# Substitutions in a minibinder against eIF1

A lysine on a helix of the target, eukaryotic translation initiation factor 1 (eIF1), offers a binder two kinds of chemistry: a charged tip and a hydrocarbon stem. In the starting design, a 68-residue minibinder with four helices, an aspartate pairs with its charge while a leucine and a phenylalanine lie against it. All structures and outcomes here are computed predictions, and none has been checked by experiment.

Target sequence: MSAIQNLQTFDPFADATKGDDRLPAGTEDYIHIRIQQRNGRKTLTTVQGIATDYDKKKLVKAFKKKFACNGTVIEHPEYGEVIQLQGDQRKNICQFLIEIDLAKEEQLKVHGF

Starting binder: SYYLRTARSRLELARRPFSEITEIEVVRFVLHFDRFSERMKERFLSKLSPRQRRILIMIHERFDRLYQ

Predicted starting complex, target first:
């Protein structure tokens, strides 16, 4: 019952969130991961449904480096920001989103063949 | 809740030596921290020691270098 144990349970970040009338929400809806083929048989993977307050440009930068692929964010009239990656990145995306705590496995809907 | 998990994860990250922080932890921190409003970020940082604030700033700088 040392002072070190009491300091370890202290959470100064909890105090930093007090009084803010807008706090970030978690991801509540499914994230849809789809594959599509373009003319010339190159494959694209799309990621739809990531919460709007995530910075998807930064996320795409991380995807591009980790998966060694091209990628971009597009604006869809109905779905908002959608991530496009070159190649079949379905498994890579799922693993990475879980690793960075952006999604749980049950929130990921993988489509295609 | 999301805020409790996020706050505890960031507290632990800010207490560790910077050399022990992995690329996955950098991405996780940056993407989740950047969801906060500027007012919430300022309040969040005001509760940290100067050393802890430098570590979190260095994490953002590392993200920028890694993922230009």
């Amino acid at each position: 019952m040392s002072a070190i144990q009491n300091l370890q349970t202290f959470d100064p970040f909890a105090d930093a969130t007090k009084g803010d009338d807008r706090l970030p929400a978690g991801t509540e809806d499914y994230i849809h991961i789809r594959i599509q083929q373009r003319n010339g048989r190159k494959t694209l993977t799309t990621v739809q449904g990531i919460a709007t307050d995530y910075d998807k440009k930064k996320l795409v930068k991380a995807f591009k480096k980790k998966f060694a692929c091209n990628g971009t964010v597009i604006e869809h009239p109905e779905y908002g920001e959608v991530i496009q990656l070159q190649g079949d990145q379905r498994k890579n995306i799922c693993q990475f989103l879980i690793e960075i705590d952006l999604a749980k496995e049950e929130q990921l809907k993988v489509h295609g063949f | 809740s999301y805020y409790l998990r996020t706050a505890r994860s960031r507290l632990e990250l800010a207490r560790r030596p910077f050399s022990e922080i992995t690329e996955i932890e950098v991405v996780r921190f940056v993407l989740h921290f950047d969801r906060f409003s500027e007012r919430m970020k300022e309040r969040f940082l005001s509760k940290l020691s100067p050393r802890q604030r430098r570590i979190l700033i260095m994490i953002h700088e590392r993200f920028d270098r890694l993922y230009q």

Every substitution is in the binder. Each variant is made from and compared with the parent sequence, meaning the best design so far.

## L66E and Y67F

Problem: Near the binder's C-terminus, L66 makes a backbone hydrogen bond to target K65, and Y67 rests against target K61, A62 and K65. Does predicted binding go up, go down or stay flat after L66E and Y67F?

Solution: Up, and this variant becomes the parent sequence. Both positions keep their contacts, and binder E23 gains a salt bridge to target K65. Added negative charge may suit this lysine-rich helix, but neither substitution can be credited alone.

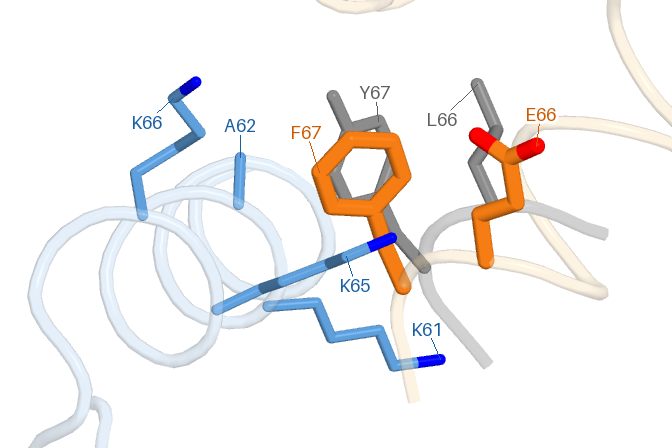
L66E and Y67F beside target K61, A62, K65 and K66, with old side chains gray, new ones orange and target residues blue. These views use one predicted model apiece and draw its polar contacts as dashes; the text counts only contacts that most of the models share.

## Y3I and E66V

Problem: Binder Y3, in helix 1, touches target L23, while binder E66 bonds to target K65 through the backbone. Are Y3I and E66V expected to strengthen binding?

Solution: No, they are probably neutral, and the parent sequence stays. The isoleucine meets target F13 and T17, though binder E23 loses its salt bridge. Valine keeps the backbone bond, which presumably needs no particular side chain.

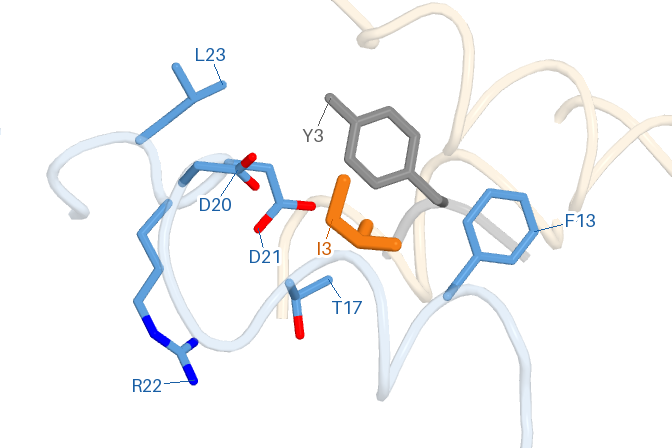
Y3I with target F13, T17 and L23.

## L31R and F63R

Problem: Binder L31, in helix 2, lies against target K58 and L59, and binder F63, in helix 4, meets the same lysine. Is modelled binding diminished by L31R and F63R?

Solution: Yes, greatly, and the pair is dropped. No reliable bound arrangement emerges. Placing two positive charges at nonpolar contacts beside a lysine is a plausible cause.

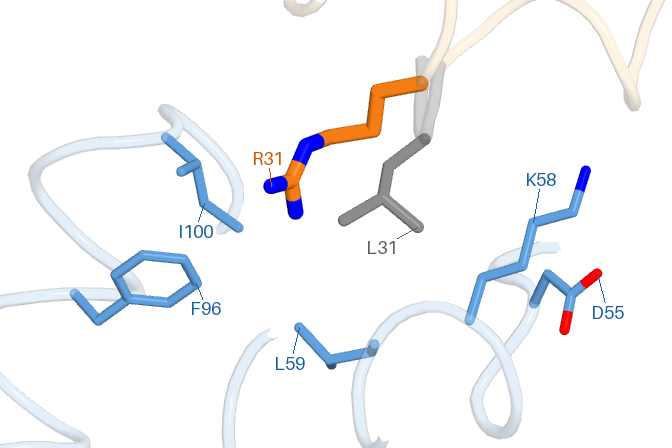
L31R laid onto the parent's pose, with target D55, K58 and L59.

## F63V

Problem: The ring of binder F63 leans on target K58. What would you expect if F63V alone were applied?

Solution: Expect much weaker binding, so F63 stays. Valine still reaches target K58, but binder L31 loses contact with that lysine as binder V30 gains it. A small, branched side chain probably cannot support the packing that the ring allows.

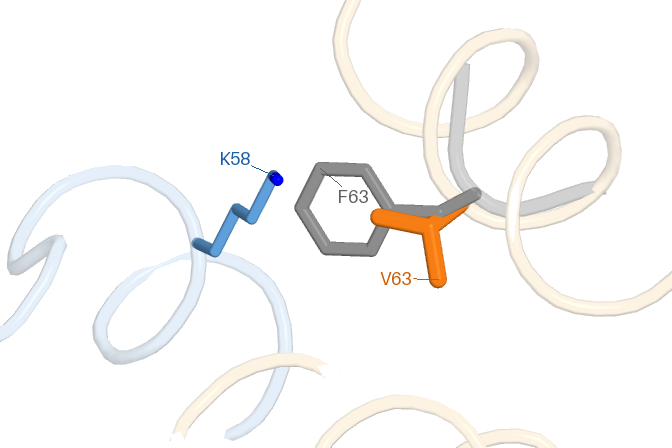
F63V beside target K58, with the parent laid onto the new pose.

## R35Y and Q68T

Problem: Binder R35, in helix 2, lies against target D53 and Y54, forming a salt bridge with the first and a hydrogen bond with the second. The binder's terminal Q68 grazes target K61. With R35Y and Q68T, would the modelled binder hold on more firmly?

Solution: No, far less firmly in the prediction, and neither substitution is kept. The variant cannot be placed with confidence. Losing the arginine's salt bridge is the likelier cause, since the glutamine contributes little contact.

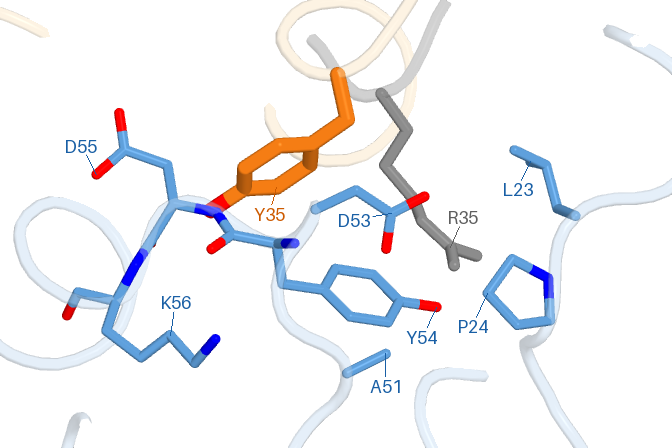
R35Y laid onto the parent's pose, with target P24, D53 and Y54.

## L31Y and M40I

Problem: Binder L31 contacts target K58 and L59, and binder M40, in helix 3, contacts target T17 and D20. True or false: L31Y and M40I would cost some predicted binding.

Solution: True, a great deal, and the parent sequence stands. No dependable complex is predicted. Tyrosine may be too bulky for position 31, or the branched isoleucine may fit the target loop poorly.

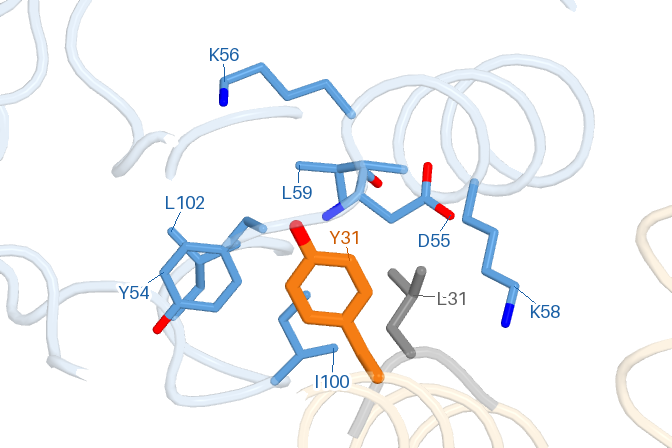
L31Y among target Y54, K58, L59 and I100.

## Y2R and R39I

Problem: In the parent sequence, neither Y2 in helix 1 nor R39 in helix 3 touches the target consistently. Is predicted binding up, down or flat after Y2R and R39I?

Solution: Flat, so neither is carried forward. The binder shifts, its new arginine brushes target D101 and L102, and the isoleucine finds no lasting partner. Both positions appear peripheral in this parent.

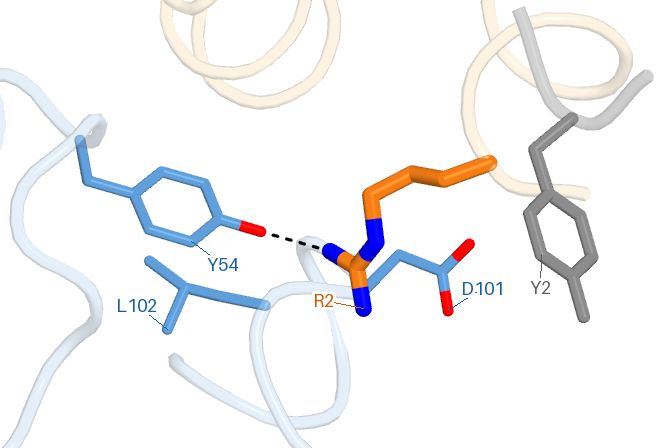
Y2R near target Y54, D101 and L102, with the parent laid onto the new pose.

## H32K

Problem: Binder H32, in helix 2, sits against target Y54 and D101 and hydrogen-bonds to the target backbone at I100 and D101. Is H32K predicted to strengthen binding?

Solution: No, it is probably neutral, and H32 stays. In a shifted pose, the lysine hydrogen-bonds to target Y54 and makes both a backbone bond and a salt bridge with target D101. Binder R28 loses its own bridge to that aspartate, so the gain may be merely an exchange.

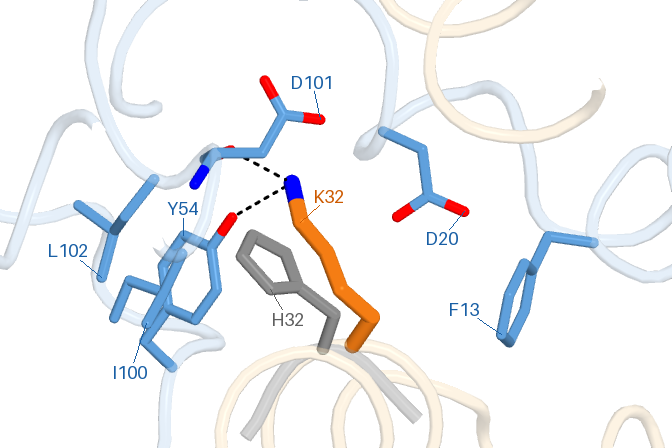
H32K with target Y54, I100 and D101, the parent laid onto the new pose.

## F63N

Problem: Binder F63 presents an aromatic surface to target K58. Is computed binding diminished in the F63N variant?

Solution: Yes, sharply, and the variant is set aside. Asparagine hardly reaches target K58, binder L31 loses that contact, and binder E66 and F67 lose theirs with target K65. As with valine, removing the ring seems to unsettle its neighbours.

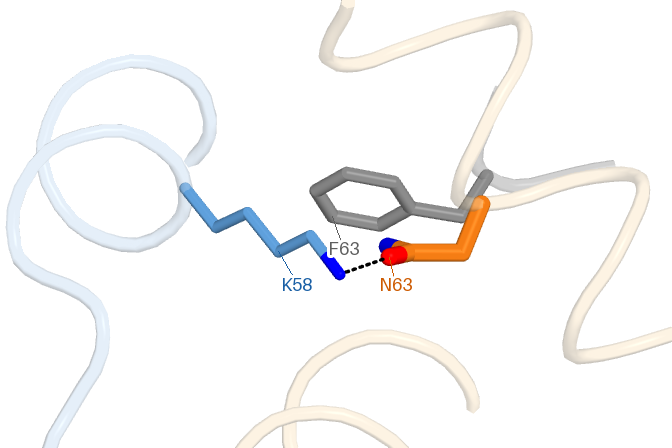
F63N beside target K58, with the parent laid onto the new pose.

## V30K and F67D

Problem: Binder V30, in helix 2, only skims target K58, while binder F67 covers target K61, A62 and K65. What would you expect from V30K and F67D?

Solution: Expect far weaker binding; the parent sequence is unchanged. The binder shifts, and its aspartate forms a salt bridge with target K61 but leaves target A62 and K65 uncovered. The new lysine presses against the like-charged target K58. Repulsion and lost packing probably outweigh the new bridge.

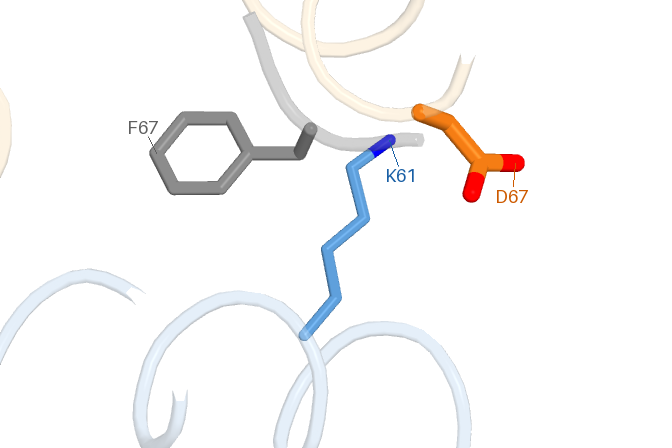
F67D beside target K61, with the parent laid onto the new pose.

## R28H and R35Y

Problem: Binder R28, in helix 2, bonds to the backbone of target E99, touches target I100 and pairs with target D101. Binder R35 engages target D53 and Y54. Had it carried R28H and R35Y, would the modelled binder grip more firmly?

Solution: No, its predicted grip is far weaker, with no trustworthy pose, and the pair is discarded. Both variants containing R35Y fare badly, which points to that arginine, although neither isolates it.

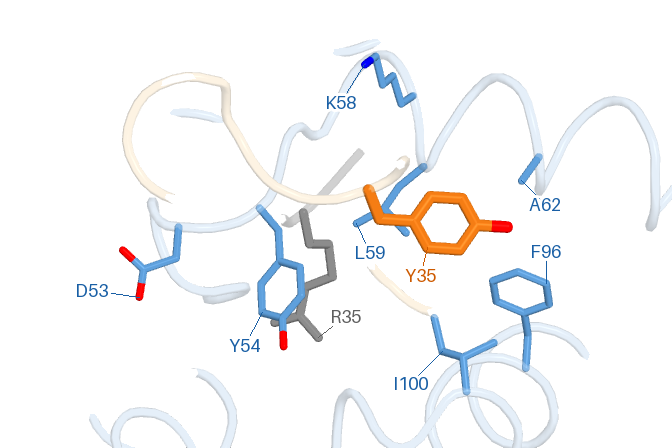
R35Y with target D53, Y54 and K58.

## Y3N and R43L

Problem: Binder Y3 rests on target L23, and binder R43, in helix 3, just reaches target T17. True or false: Y3N and R43L would cost some modelled binding.

Solution: False; predicted binding is roughly retained, and the parent sequence stays. The pose moves, leaving the asparagine without a regular partner and the leucine grazing target P12. Together with Y3I, this suggests that position 3 is tolerant.

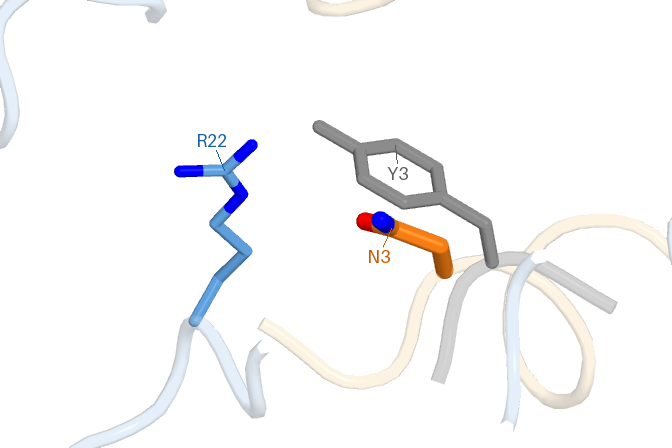
Y3N near target R22, with the parent laid onto the new pose.

## S1H and F63D

Problem: The binder's first residue, S1, has no stable target contact, whereas its F63 adjoins target K58. Does computed binding go up, go down or stay flat after S1H and F63D?

Solution: Far down, with no convincing placement, so neither is kept. Aspartate could in principle pair with the lysine, but the other variants at position 63 suggest that a broad nonpolar surface matters more there.

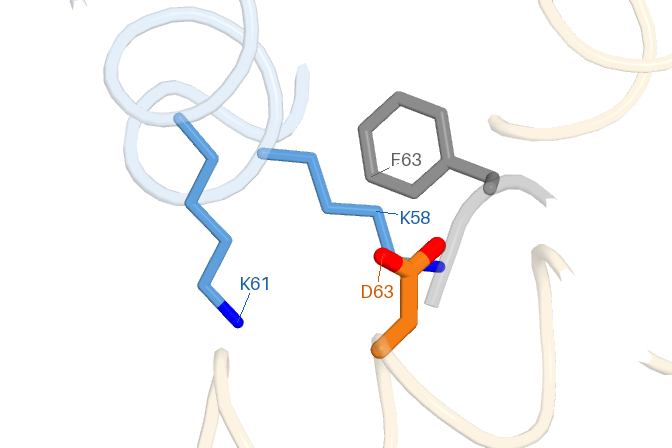
F63D laid onto the parent's pose, with target K58 and K61.

## F18Y and L31M

Problem: Binder F18, in a loop, makes no sustained target contact, and binder L31 meets target K58 and L59. Are F18Y and L31M expected to strengthen binding?

Solution: Yes, likely, and both enter the parent sequence. Methionine keeps the leucine's partners and adds target Y54, while the new tyrosine remains unengaged. Binder D34 no longer sits near the like-charged target D55, though binder R28 loses its salt bridge. A flexible nonpolar chain may fit where arginine and tyrosine seem not to, but L31M is not isolated here.

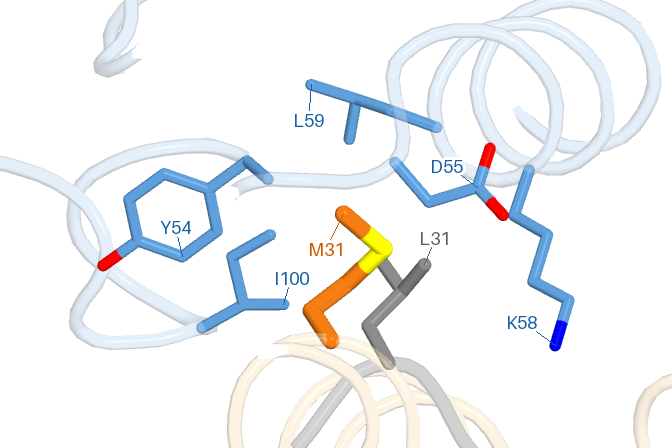
L31M among target Y54, K58 and L59.

## I24E

Problem: Binder I24, in helix 2, nestles against target F96 and E99. Is predicted binding diminished in the I24E variant?

Solution: Yes, diminished, so I24 stays. Glutamate gains a salt bridge to target K66 but gives up target F96, and binder R35 and F36 lose contact with target P24. The bridge probably cannot repay the lost hydrophobic packing, especially with the acidic target E99 alongside.

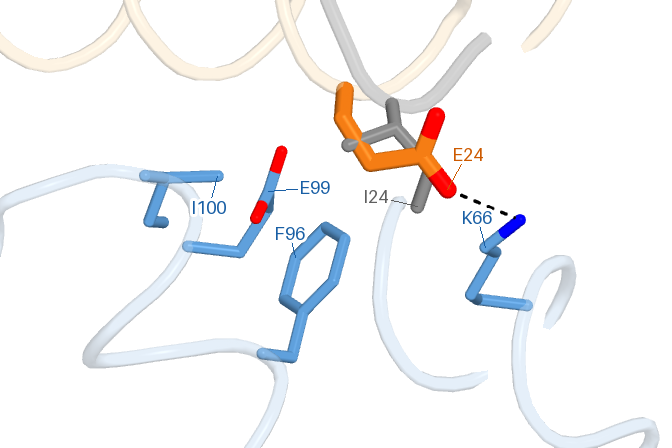
I24E with target K66, F96, E99 and I100.

## R10F

Problem: Binder R10, in helix 1, has no persistent target contact in the current parent sequence. What would you expect if R10F were applied?

Solution: Expect stronger binding, probably; R10F joins the parent sequence. Phenylalanine has no persistent contact either, so direct interactions do not explain the result. Nearby, binder L4 and A7 now meet target D11 and P12 respectively, and binder R8 bonds to the backbone of target L7. The effect may be indirect, through how helix 1 sits.

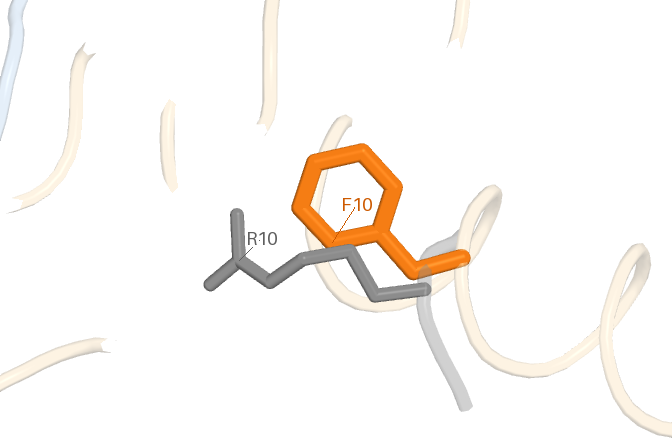
R10F, with no target residue close enough to be drawn.

## R8N and H32K

Problem: Binder R8, in helix 1, lies along target L7, Q8 and F10 and hydrogen-bonds to their backbone. Binder H32 engages target Y54, I100 and D101. With R8N and H32K, would the modelled binder hold on more firmly?

Solution: No, it is predicted to hold about as firmly, and the parent sequence stays. Asparagine loses the arginine's contacts, while lysine forms a salt bridge with target D101. Since H32K alone is about neutral in an earlier parent, the arginine's bonds may matter less than they appear to.

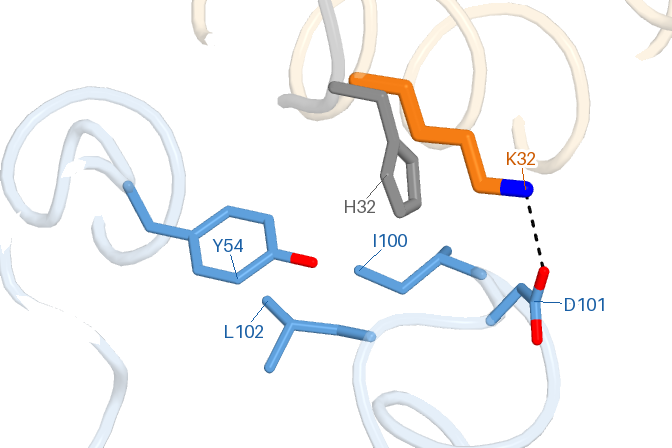
H32K with target Y54, I100, D101 and L102.

## E23Y and K47V

Problem: Binder E23, in helix 2, forms salt bridges with target K65 and K66. Binder K47, in helix 3, lies on target F10 and P12 and pairs with target D15. True or false: E23Y and K47V would cost some predicted binding.

Solution: True, and neither is carried forward. Tyrosine contacts target A62 and K65 and bonds to the alanine's backbone, while valine scarcely reaches target P12. Lost charge pairing is a likely cause, though each position's share is unknown.

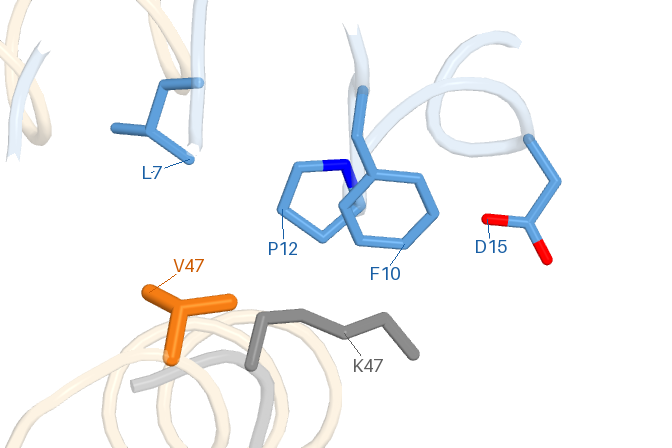
K47V with target L7, F10, P12 and D15.

## The resulting design

The best design overall carries R10F, F18Y, L31M, L66E and Y67F. It is predicted to bind far better than the start, with a confidently modelled interface.

Final binder: SYYLRTARSFLELARRPYSEITEIEVVRFVMHFDRFSERMKERFLSKLSPRQRRILIMIHERFDREFQ

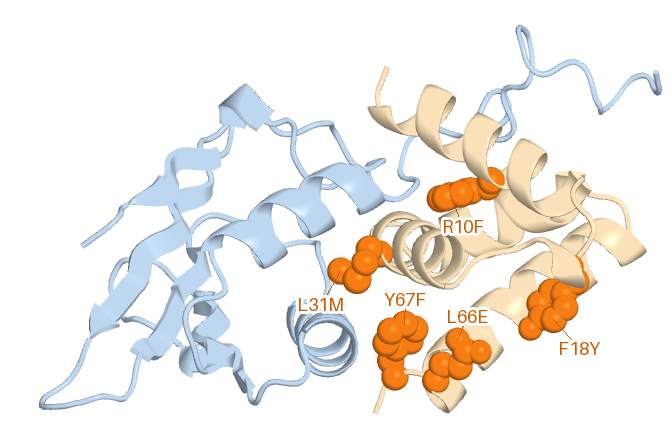
The whole final complex, with the target pale blue, the binder pale orange and side chains that differ from the start as orange spheres.

## What this target wants from a binder

The predictions favor nonpolar packing around target K58. The clearest case is phenylalanine at binder position 63, where every replacement tried fares far worse. Beside it, they favor methionine or leucine at position 31, with binder D34 supplying the opposite charge. Binder I24 and V27 cover the hydrophobic patch around target F96, and an aromatic ring at binder position 67 spans target K61, A62 and K65.

Among polar contacts, paired substitutions suggest keeping binder R35 against target D53 and Y54, along with the salt bridges of binder E23 and K47. Binder position 32 accepts histidine or lysine, position 3 is permissive, and phenylalanine is favored over arginine at position 10 despite lacking a direct partner.

The predictions argue against crowding target K58 with positive charge and against trading hydrophobic packing for a new salt bridge, even when a target lysine is within reach.